The site on this Streptomyces secreted protein/lipoprotein posed a mixed chemical problem: aromatic rings, leucines and prolines lay close to charged side chains and exposed backbone. A binder had to cover the greasy parts while giving any polar group it buried a partner in place of water.

The target sequence: MATAEVLAAYRQYLAEVTKAYARASTEGTDIEKYSSGAALATVQSETKAMNKAGQVTTGKPGSTPEVTAISLDRTVPKATITDCMDVSRWTLVDGATRKEVGLPTERLTRYVDVISVEKWRKQWIVIEEKPQERTC

The starting binder, a 120-residue nanobody: QVQLVESGGGLVQAGGSLRLSCAASGSTSNIKIMGWYRQAPGKQREVVATSSIDGSTYYADSVKGRFTISRDNDKNTVDLQMNNLKPEDTADYYCRALQVLSPPFRYEYWGQGTQVTVSS

Structure prediction before any mutation:
């Protein structure tokens, strides 16, 4: 079913993002299989910045995604995912010392993302993540 | 760290106008959303208006048509033009900024507030 395929592709995208941030590089990941557009560009830019800082992530995001819109009767099928992200266990460490980087109290650890996906050829791919002002 | 400094509050008669201004300083890269919130005595803080870096805006129903938010992305400032003010608009007004660096790192900053009093 299309909604199940959309969610499966999003979960794979999150897994590849998690891998990329854990090594501060998209090299050796499948991120380009599951993303393009602004979403891919953001991951590439952020991992490059993390690499320069000598920092990587540890842990992984909590995710409770739901397909909130889907349009299959288009030349390029589209879907929207709304996700309550929990990043309380997805933290930043110094790559050399493995010491946790202190994060300010202003950090939000639970928040809503809206994710745009498109079906290119046979594959649903993440195009854009839009953070929302509301929390969950 | 980001610091937000508000200005422009004061006492005004009903039907009057005020312009609030908020400037962000410090490590201001990737501030995606800036906005204005208000809190009247004994009430919860509520959103008034927000402006996203892509130019999209949101207004609470109670202020649509009377308030206009504007943002300068280069200066990291956000202004709120408040016209046709009513006694019900009396509140402390707070600037808020949402900074989004990498996906696990999202930060929320608040200003100290500026008082708006609308007399009847």
């Amino acid at each position: 079913m299309a909604t199940a395929e959309v969610l499966a592709a999003y979960r794979q995208y999150l897994a590849e993002v998690t891998k990329a941030y854990a090594r501060a590089s998209t090299e050796g990941t499948d991120i380009e299989k599951y993303s393009s557009g602004a979403a891919l560009a953001t991951v590439q830019s952020e991992t490059k910045a993390m690499n320069k800082a000598g920092q990587v992530t540890t842990g992984k995001p909590g995710s409770t995604p739901e397909v909130t819109a889907i349009s299959l009767d288009r030349t390029v099928p589209k879907a929207t995912i709304t996700d309550c992200m929990d990043v309380s266990r997805w933290t930043l460490v110094d790559g050399a010392t493995r010491k946790e980087v202190g994060l300010p109290t202003e950090r939000l650890t639970r928040y809503v993302d809206v994710i745009s996906v498109e079906k290119w050829r046979k594959q649903w791919i993440v195009i854009e993540e839009k953070p929302q002002e509301r929390t969950c | 760290q980001v610091q937000l400094v508000e200005s422009g509050g004061g006492l005004v008669q009903a039907g009057g106008s005020l312009r609030l201004s908020c400037a962000a300083s410090g490590s201001t890269s990737n501030i995606k959303i800036m906005g204005w919130y208000r809190q009247a005595p004994g009430k919860q803080r509520e959103v008034v208006a927000t402006s996203s870096i892509d130019g999209s805006t949101y207004y609470a129903d109670s202020v649509k048509g009377r308030f206009t938010i504007s943002r300068d992305n280069d200066k990291n400032t956000v202004d709120l033009q408040m016209n046709n003010l009513k006694p019900e608009d009396t509140a402390d007004y707070y600037c808020r900024a949402l900074q989004v660096l990498s996906p696990p790192f999202r930060y929320e900053y608040w200003g100290q507030g500026t008082q708006v009093t609308v007399s009847s």

Every structure and every verdict on binding here came from computation, with nothing measured. Residues are numbered sequentially along each chain, without an antibody scheme.

The nanobody made most of its contacts through CDR3, its third binding loop. Binder residues 102 to 105 met the target around Y21, W90 and L92, while binder residues 106 to 109 ran beside the target loop carrying E106, R107 and L108. Each mutant was built on the current lead, the best design up to that point, and compared with it.

The first mutant carried Y107→R, and its predicted affinity fell sharply. The binder's tyrosine had rested against target P104, E106 and R107, but with arginine there the nanobody could not be placed reliably. Although arginine might have paired with the glutamate, it probably cost a useful nonpolar surface and brought a like charge close to the target's own arginine. The starting design remained the lead.

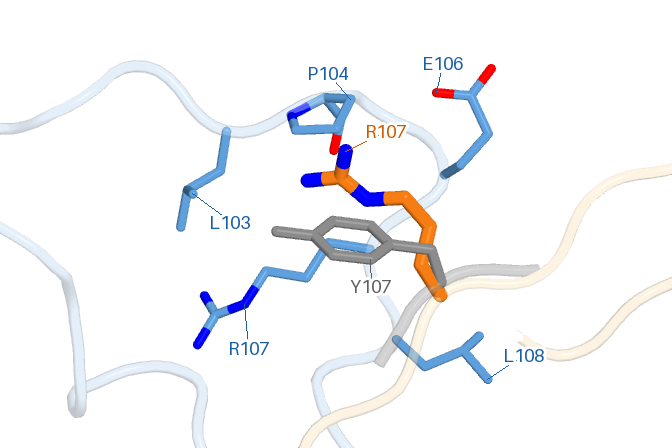
Binder Y107→R laid onto the earlier design's pose, with the old side chain gray, the new one orange and target residues, including P104, E106 and R107, blue. Throughout, dashed lines are the polar contacts of just the one model drawn; a bond that most other predictions lack is treated as absent in the text.

F105→L seemed to enhance predicted affinity, and this mutant became the current lead. Phenylalanine had touched target L92, L103 and R107, whereas leucine kept close contact only with L92. Elsewhere, binder I33 reached target Q132 and binder D54 formed a salt bridge with target K130, while binder R106 left target P131. The smaller side chain may have let the nanobody settle more comfortably as a whole.

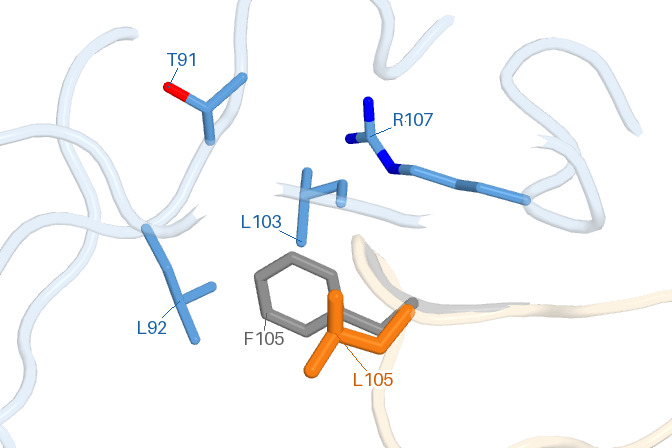
Binder F105→L beside target T91, L92, L103 and R107.

With I33→F in CDR1, affinity was expected to stay about level. The ring kept isoleucine's contacts with target Q132 and E133 and added P131. Binder T50 gained a hydrogen bond to target E133 and binder R106 returned to P131, but binder K32 lost that proline and the D54 salt bridge disappeared. Gains and losses plausibly cancelled, and the swap was not kept.

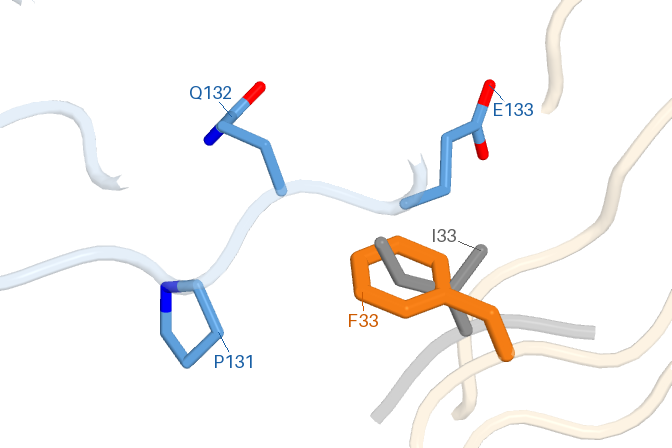
Binder I33→F next to target P131, Q132 and E133.

When the binder was modified through R106→K, its computed affinity plunged. Arginine had lain against target Y111 and formed a salt bridge with target D113, while its backbone hydrogen-bonded to that of target L108. Lysine preserved the charge yet gave no dependable model of the complex. This suggested that the site needed arginine's reach or its flat guanidinium group, which can donate hydrogen bonds in several directions.

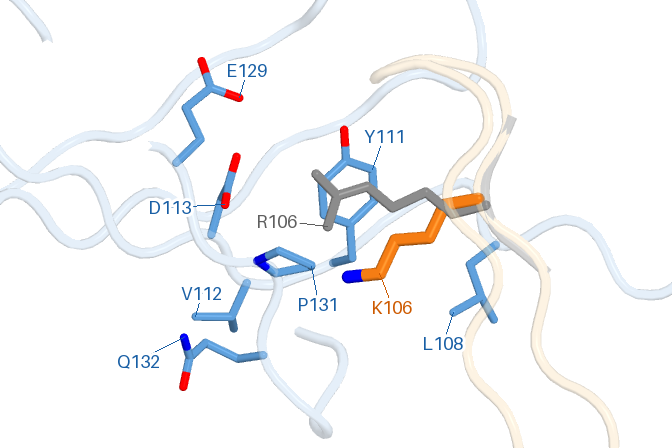
Binder R106→K among target L108, Y111, D113 and E129.

S102→F appeared to diminish modelled affinity. Serine had only grazed target Y21 and E46, whereas phenylalanine pressed against target E46, M50 and L92, and binder R106 regained target P131. The extra contact did not pay, perhaps because the ring screened a glutamate from water without offering it a hydrogen bond. Serine stayed.

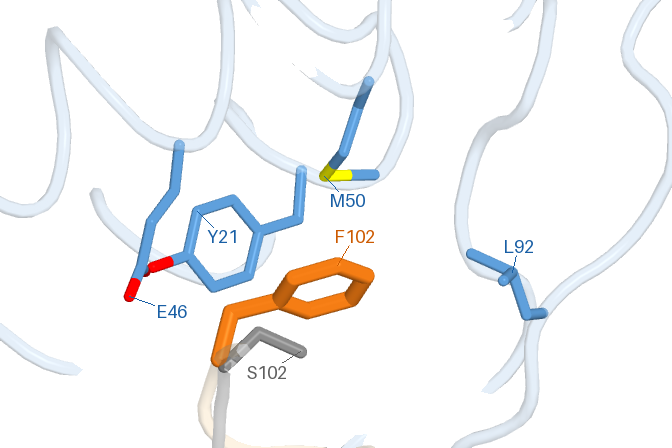
Binder S102→F with target Y21, E46, M50 and L92.

In the case of R106→Y, affinity was predicted to decrease steeply. No convincing bound arrangement replaced the one in which arginine had engaged target L108, Y111 and D113. Tyrosine offered a flat surface but no positive charge for the aspartate. Together with the lysine result, this implied that shape and charge both mattered.

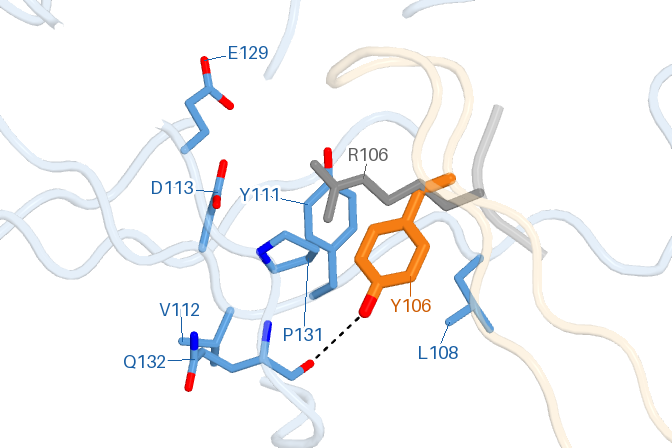
Binder R106→Y near target L108, Y111 and D113.

The binder was next altered through T50→S in CDR2, and its predicted affinity held steady. Threonine had leaned against target E133, and serine hydrogen-bonded to it instead. Giving up a methyl group for a polar contact looked like an even trade, so the current lead kept threonine.

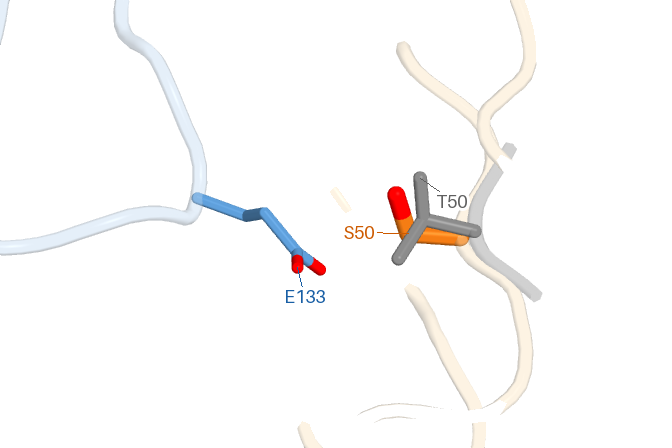
Binder T50→S beside target E133.

V100→T seemed to weaken computed binding drastically. Valine had sat against target P131, and the threonine mutant found no trustworthy position on the target. These side chains have nearly the same shape, with a hydroxyl replacing one methyl, so polarity was the likely problem. A proline ring offers a hydroxyl nothing in return for the water it must shed.

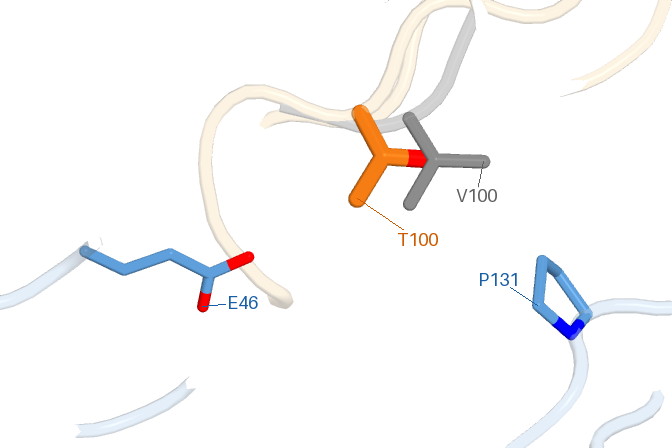
Binder V100→T with target E46 and P131.

With I33→Y and Y107→E together, affinity was expected to drop a long way. Binder I33 had touched target Q132 and E133, and binder Y107 had covered target P104, E106 and R107, but the new complex was too uncertain to interpret. A glutamate near target E106 could have been repelled, although the double swap left the blame unassigned.

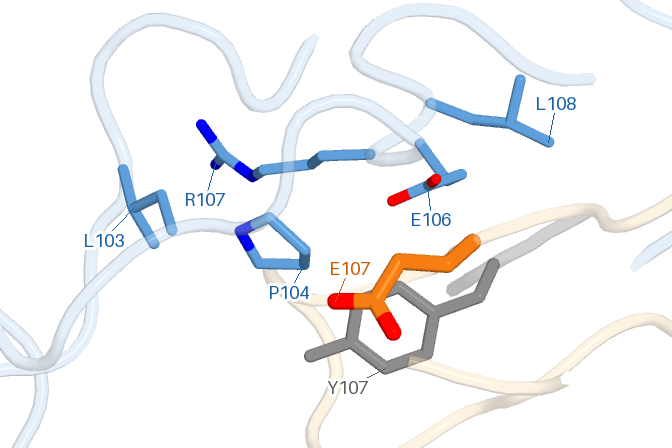
Binder Y107→E alongside target P104, E106 and R107.

Another mutant introduced P104→I, and predicted affinity rose. The binder's proline had contacted target Y21 and W90. Isoleucine kept W90, traded Y21 for target T57 and preserved the backbone hydrogen bond to target R107. A larger branched side chain may have fitted this patch better, or removing proline's ring may have relaxed the loop. The swap joined L105 in the current lead.

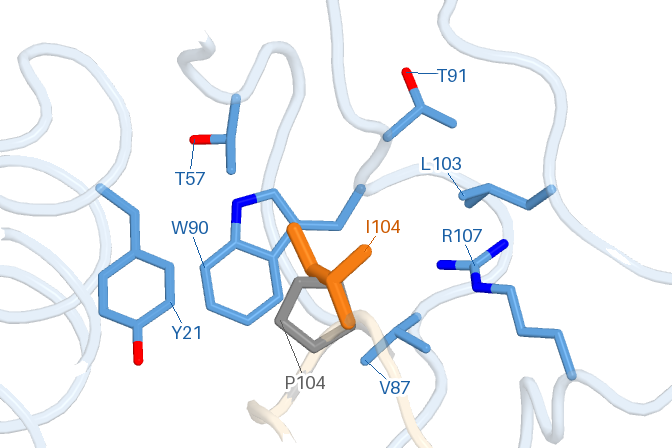
Binder P104→I among target Y21, T57, W90 and R107.

R106→K, tried on this new lead, appeared to cut modelled affinity severely. Arginine had again linked target L108, Y111 and D113, and lysine again left the nanobody without a credible placement. The improvement two residues away evidently could not make up for it.

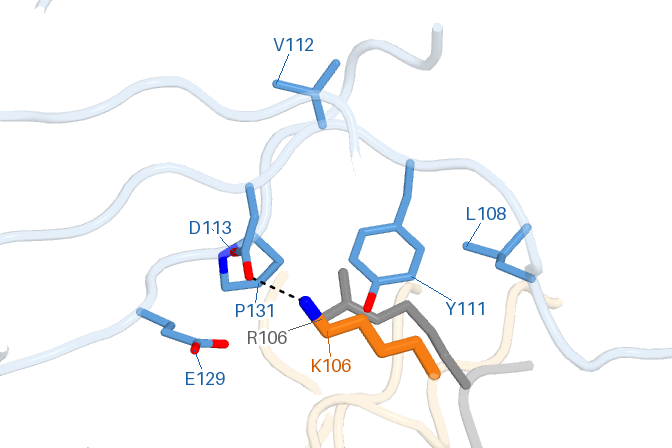
Binder R106→K with target L108, Y111, V112 and D113.

Given I33→L and L101→Q, affinity was predicted to decrease greatly. Binder I33 had contacted target Q132 and E133, whereas leucine merely brushed target P131. At binder position 101, both old and new residues only skimmed target E46. Binder R106 gained a hydrogen bond to target Y111 and a salt bridge to target E129, but lost its packing against target L108. The lost packing may have outweighed the new polar links, though neither swap was tested alone.

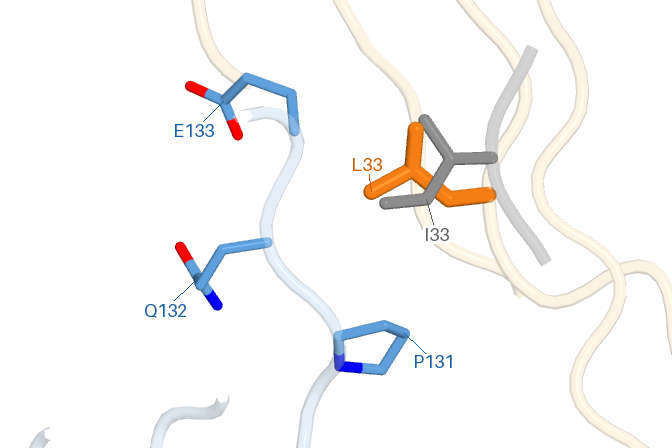
Binder I33→L near target P131, Q132 and E133.

The binder was then changed through I33→L and R106→K, and its computed affinity fell far below the lead's. No reliable structure showed what became of isoleucine's contacts with target Q132 and E133, or arginine's with target L108, Y111 and D113. Lysine alone had caused a similar collapse, so this mutant said little about leucine.

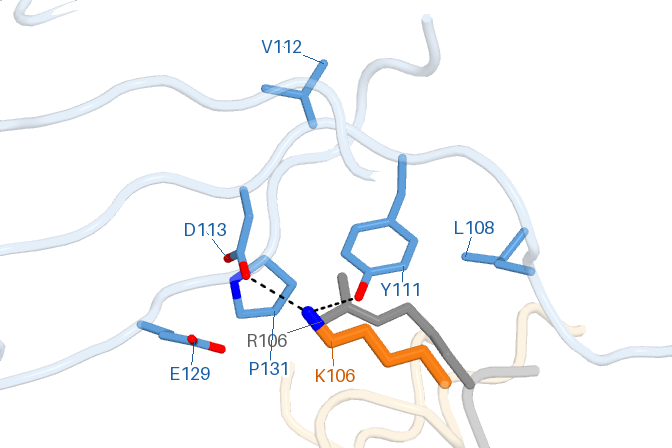
Binder R106→K beside target Y111, D113 and E129.

The pair S52→T and P103→M seemed to strengthen predicted binding, and both swaps were carried forward. Binder position 52 made no consistent target contact before or after. Methionine kept proline's contacts with target Y21 and W90 and its backbone hydrogen bond to target Y111. It also reached Y13, L14 and V17 on a target helix, and its backbone gained a hydrogen bond to Y21. Nearby, binder S102 settled against target Y21, and binder I104 exchanged target T57 for L92. A long, flexible side chain filling a hydrophobic recess was the likelier explanation, but no mutant separated the two swaps.

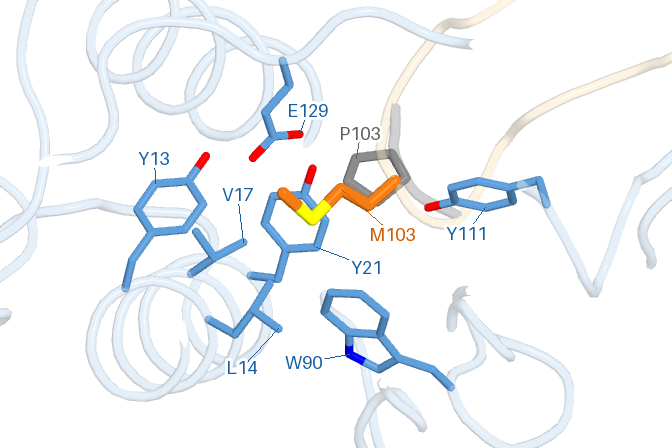
Binder P103→M among target Y13, L14, V17, Y21 and W90.

With Y107→L, affinity was expected to increase, and the mutant took over as the current lead. Leucine covered the same target residues as tyrosine: P104, E106 and R107. Binder R106 gained a hydrogen bond to the backbone of target V112, while binder L105 eased away from target L92 and L103. Considering the charged residues tried earlier, binder position 107 apparently needed nonpolar surface and could do without the ring and hydroxyl.

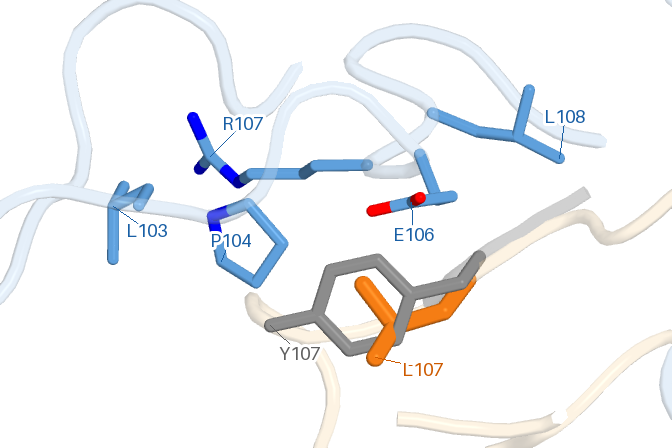
Binder Y107→L against target P104, E106 and R107.

The swap L101→M modified the binder while its modelled affinity hardly moved. Methionine, like leucine, made only glancing contact with target E46, so the target probably had little means of telling these two nonpolar residues apart. Leucine was retained.

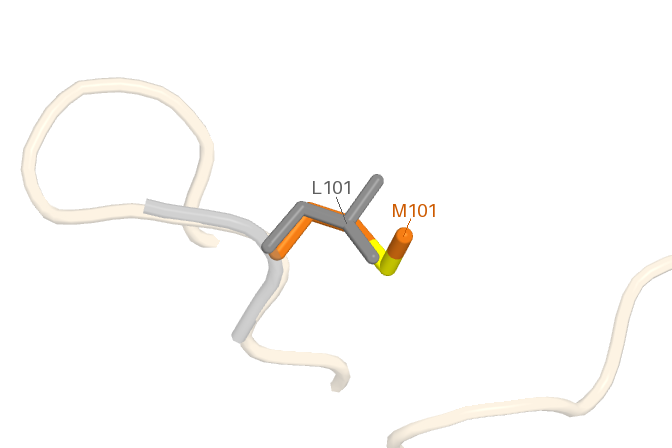
Binder L101→M, with no target residue close enough to be drawn.

The reversal L105→F appeared to reduce predicted affinity. Leucine by now touched the target only lightly, and phenylalanine restored firm contact with target L92, L103 and R107. However, binder R106 lost both its hydrogen bond to target V112 and its contact with target P131. Leucine had now been preferred in two backgrounds, possibly because the bulkier ring improved its own fit at the expense of other contacts.

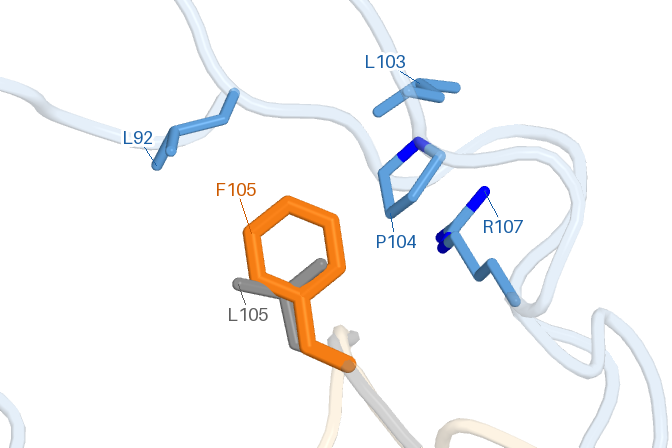
Binder L105→F near target L92, L103, P104 and R107.

When T50→S was revisited on the current lead, affinity was predicted to stay put. Serine only brushed target E133, where threonine had made fuller contact. Binder R96 gained a salt bridge to that glutamate, while binder R106 lost its hydrogen bond to target V112. The exchange again looked even, and threonine remained.

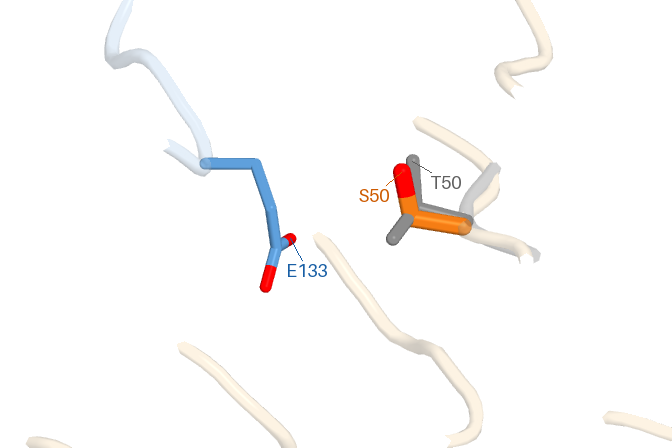
Binder T50→S next to target E133.

The best design overall was the lead that emerged with Y107→L, which also carried S52→T, P103→M, P104→I and F105→L. Its interface was modelled with confidence, and its predicted binding was far better than that of the starting nanobody.

Its sequence: QVQLVESGGGLVQAGGSLRLSCAASGSTSNIKIMGWYRQAPGKQREVVATSTIDGSTYYADSVKGRFTISRDNDKNTVDLQMNNLKPEDTADYYCRALQVLSMILRLEYWGQGTQVTVSS

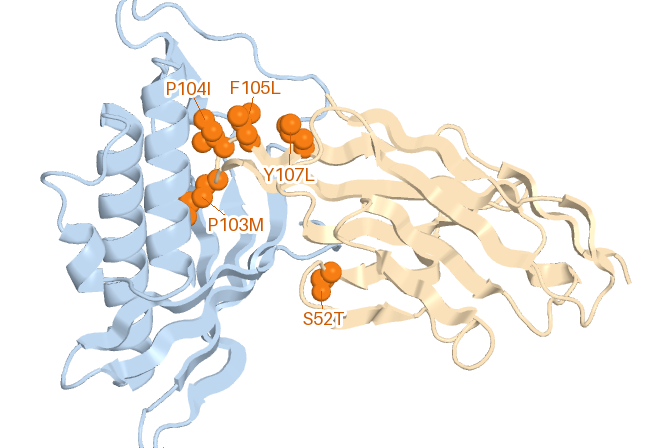
The whole final complex, with the target pale blue, the binder pale orange and the side chains that differ from the start as orange spheres.

For this target, the predictions favored a largely nonpolar CDR3 built around an arginine. Binder R106 paired with target D113, lay against target Y111 and hydrogen-bonded to the target backbone, and neither lysine nor tyrosine could replace it. Around it, the preferred binder residues were valine at 100 against target P131, isoleucine at 104 against target W90, and leucines rather than aromatic rings at 105 and 107. Methionine at binder position 103, tested only together with T52, reached the target helix bearing Y13, L14 and V17. Binder E108 and Y109, never varied, continued the interface along the target loop.

Around target E133 there was some latitude, with phenylalanine tolerated at binder position 33 and serine at 50. The predictions argued against a hydroxyl at binder position 100, a bulky ring in place of the small serine at 102, and a charge at 107, most clearly a positive one. They favored well-fitting nonpolar side chains that left the binder's R106 in place, and extra contact alone was no guarantee of a gain.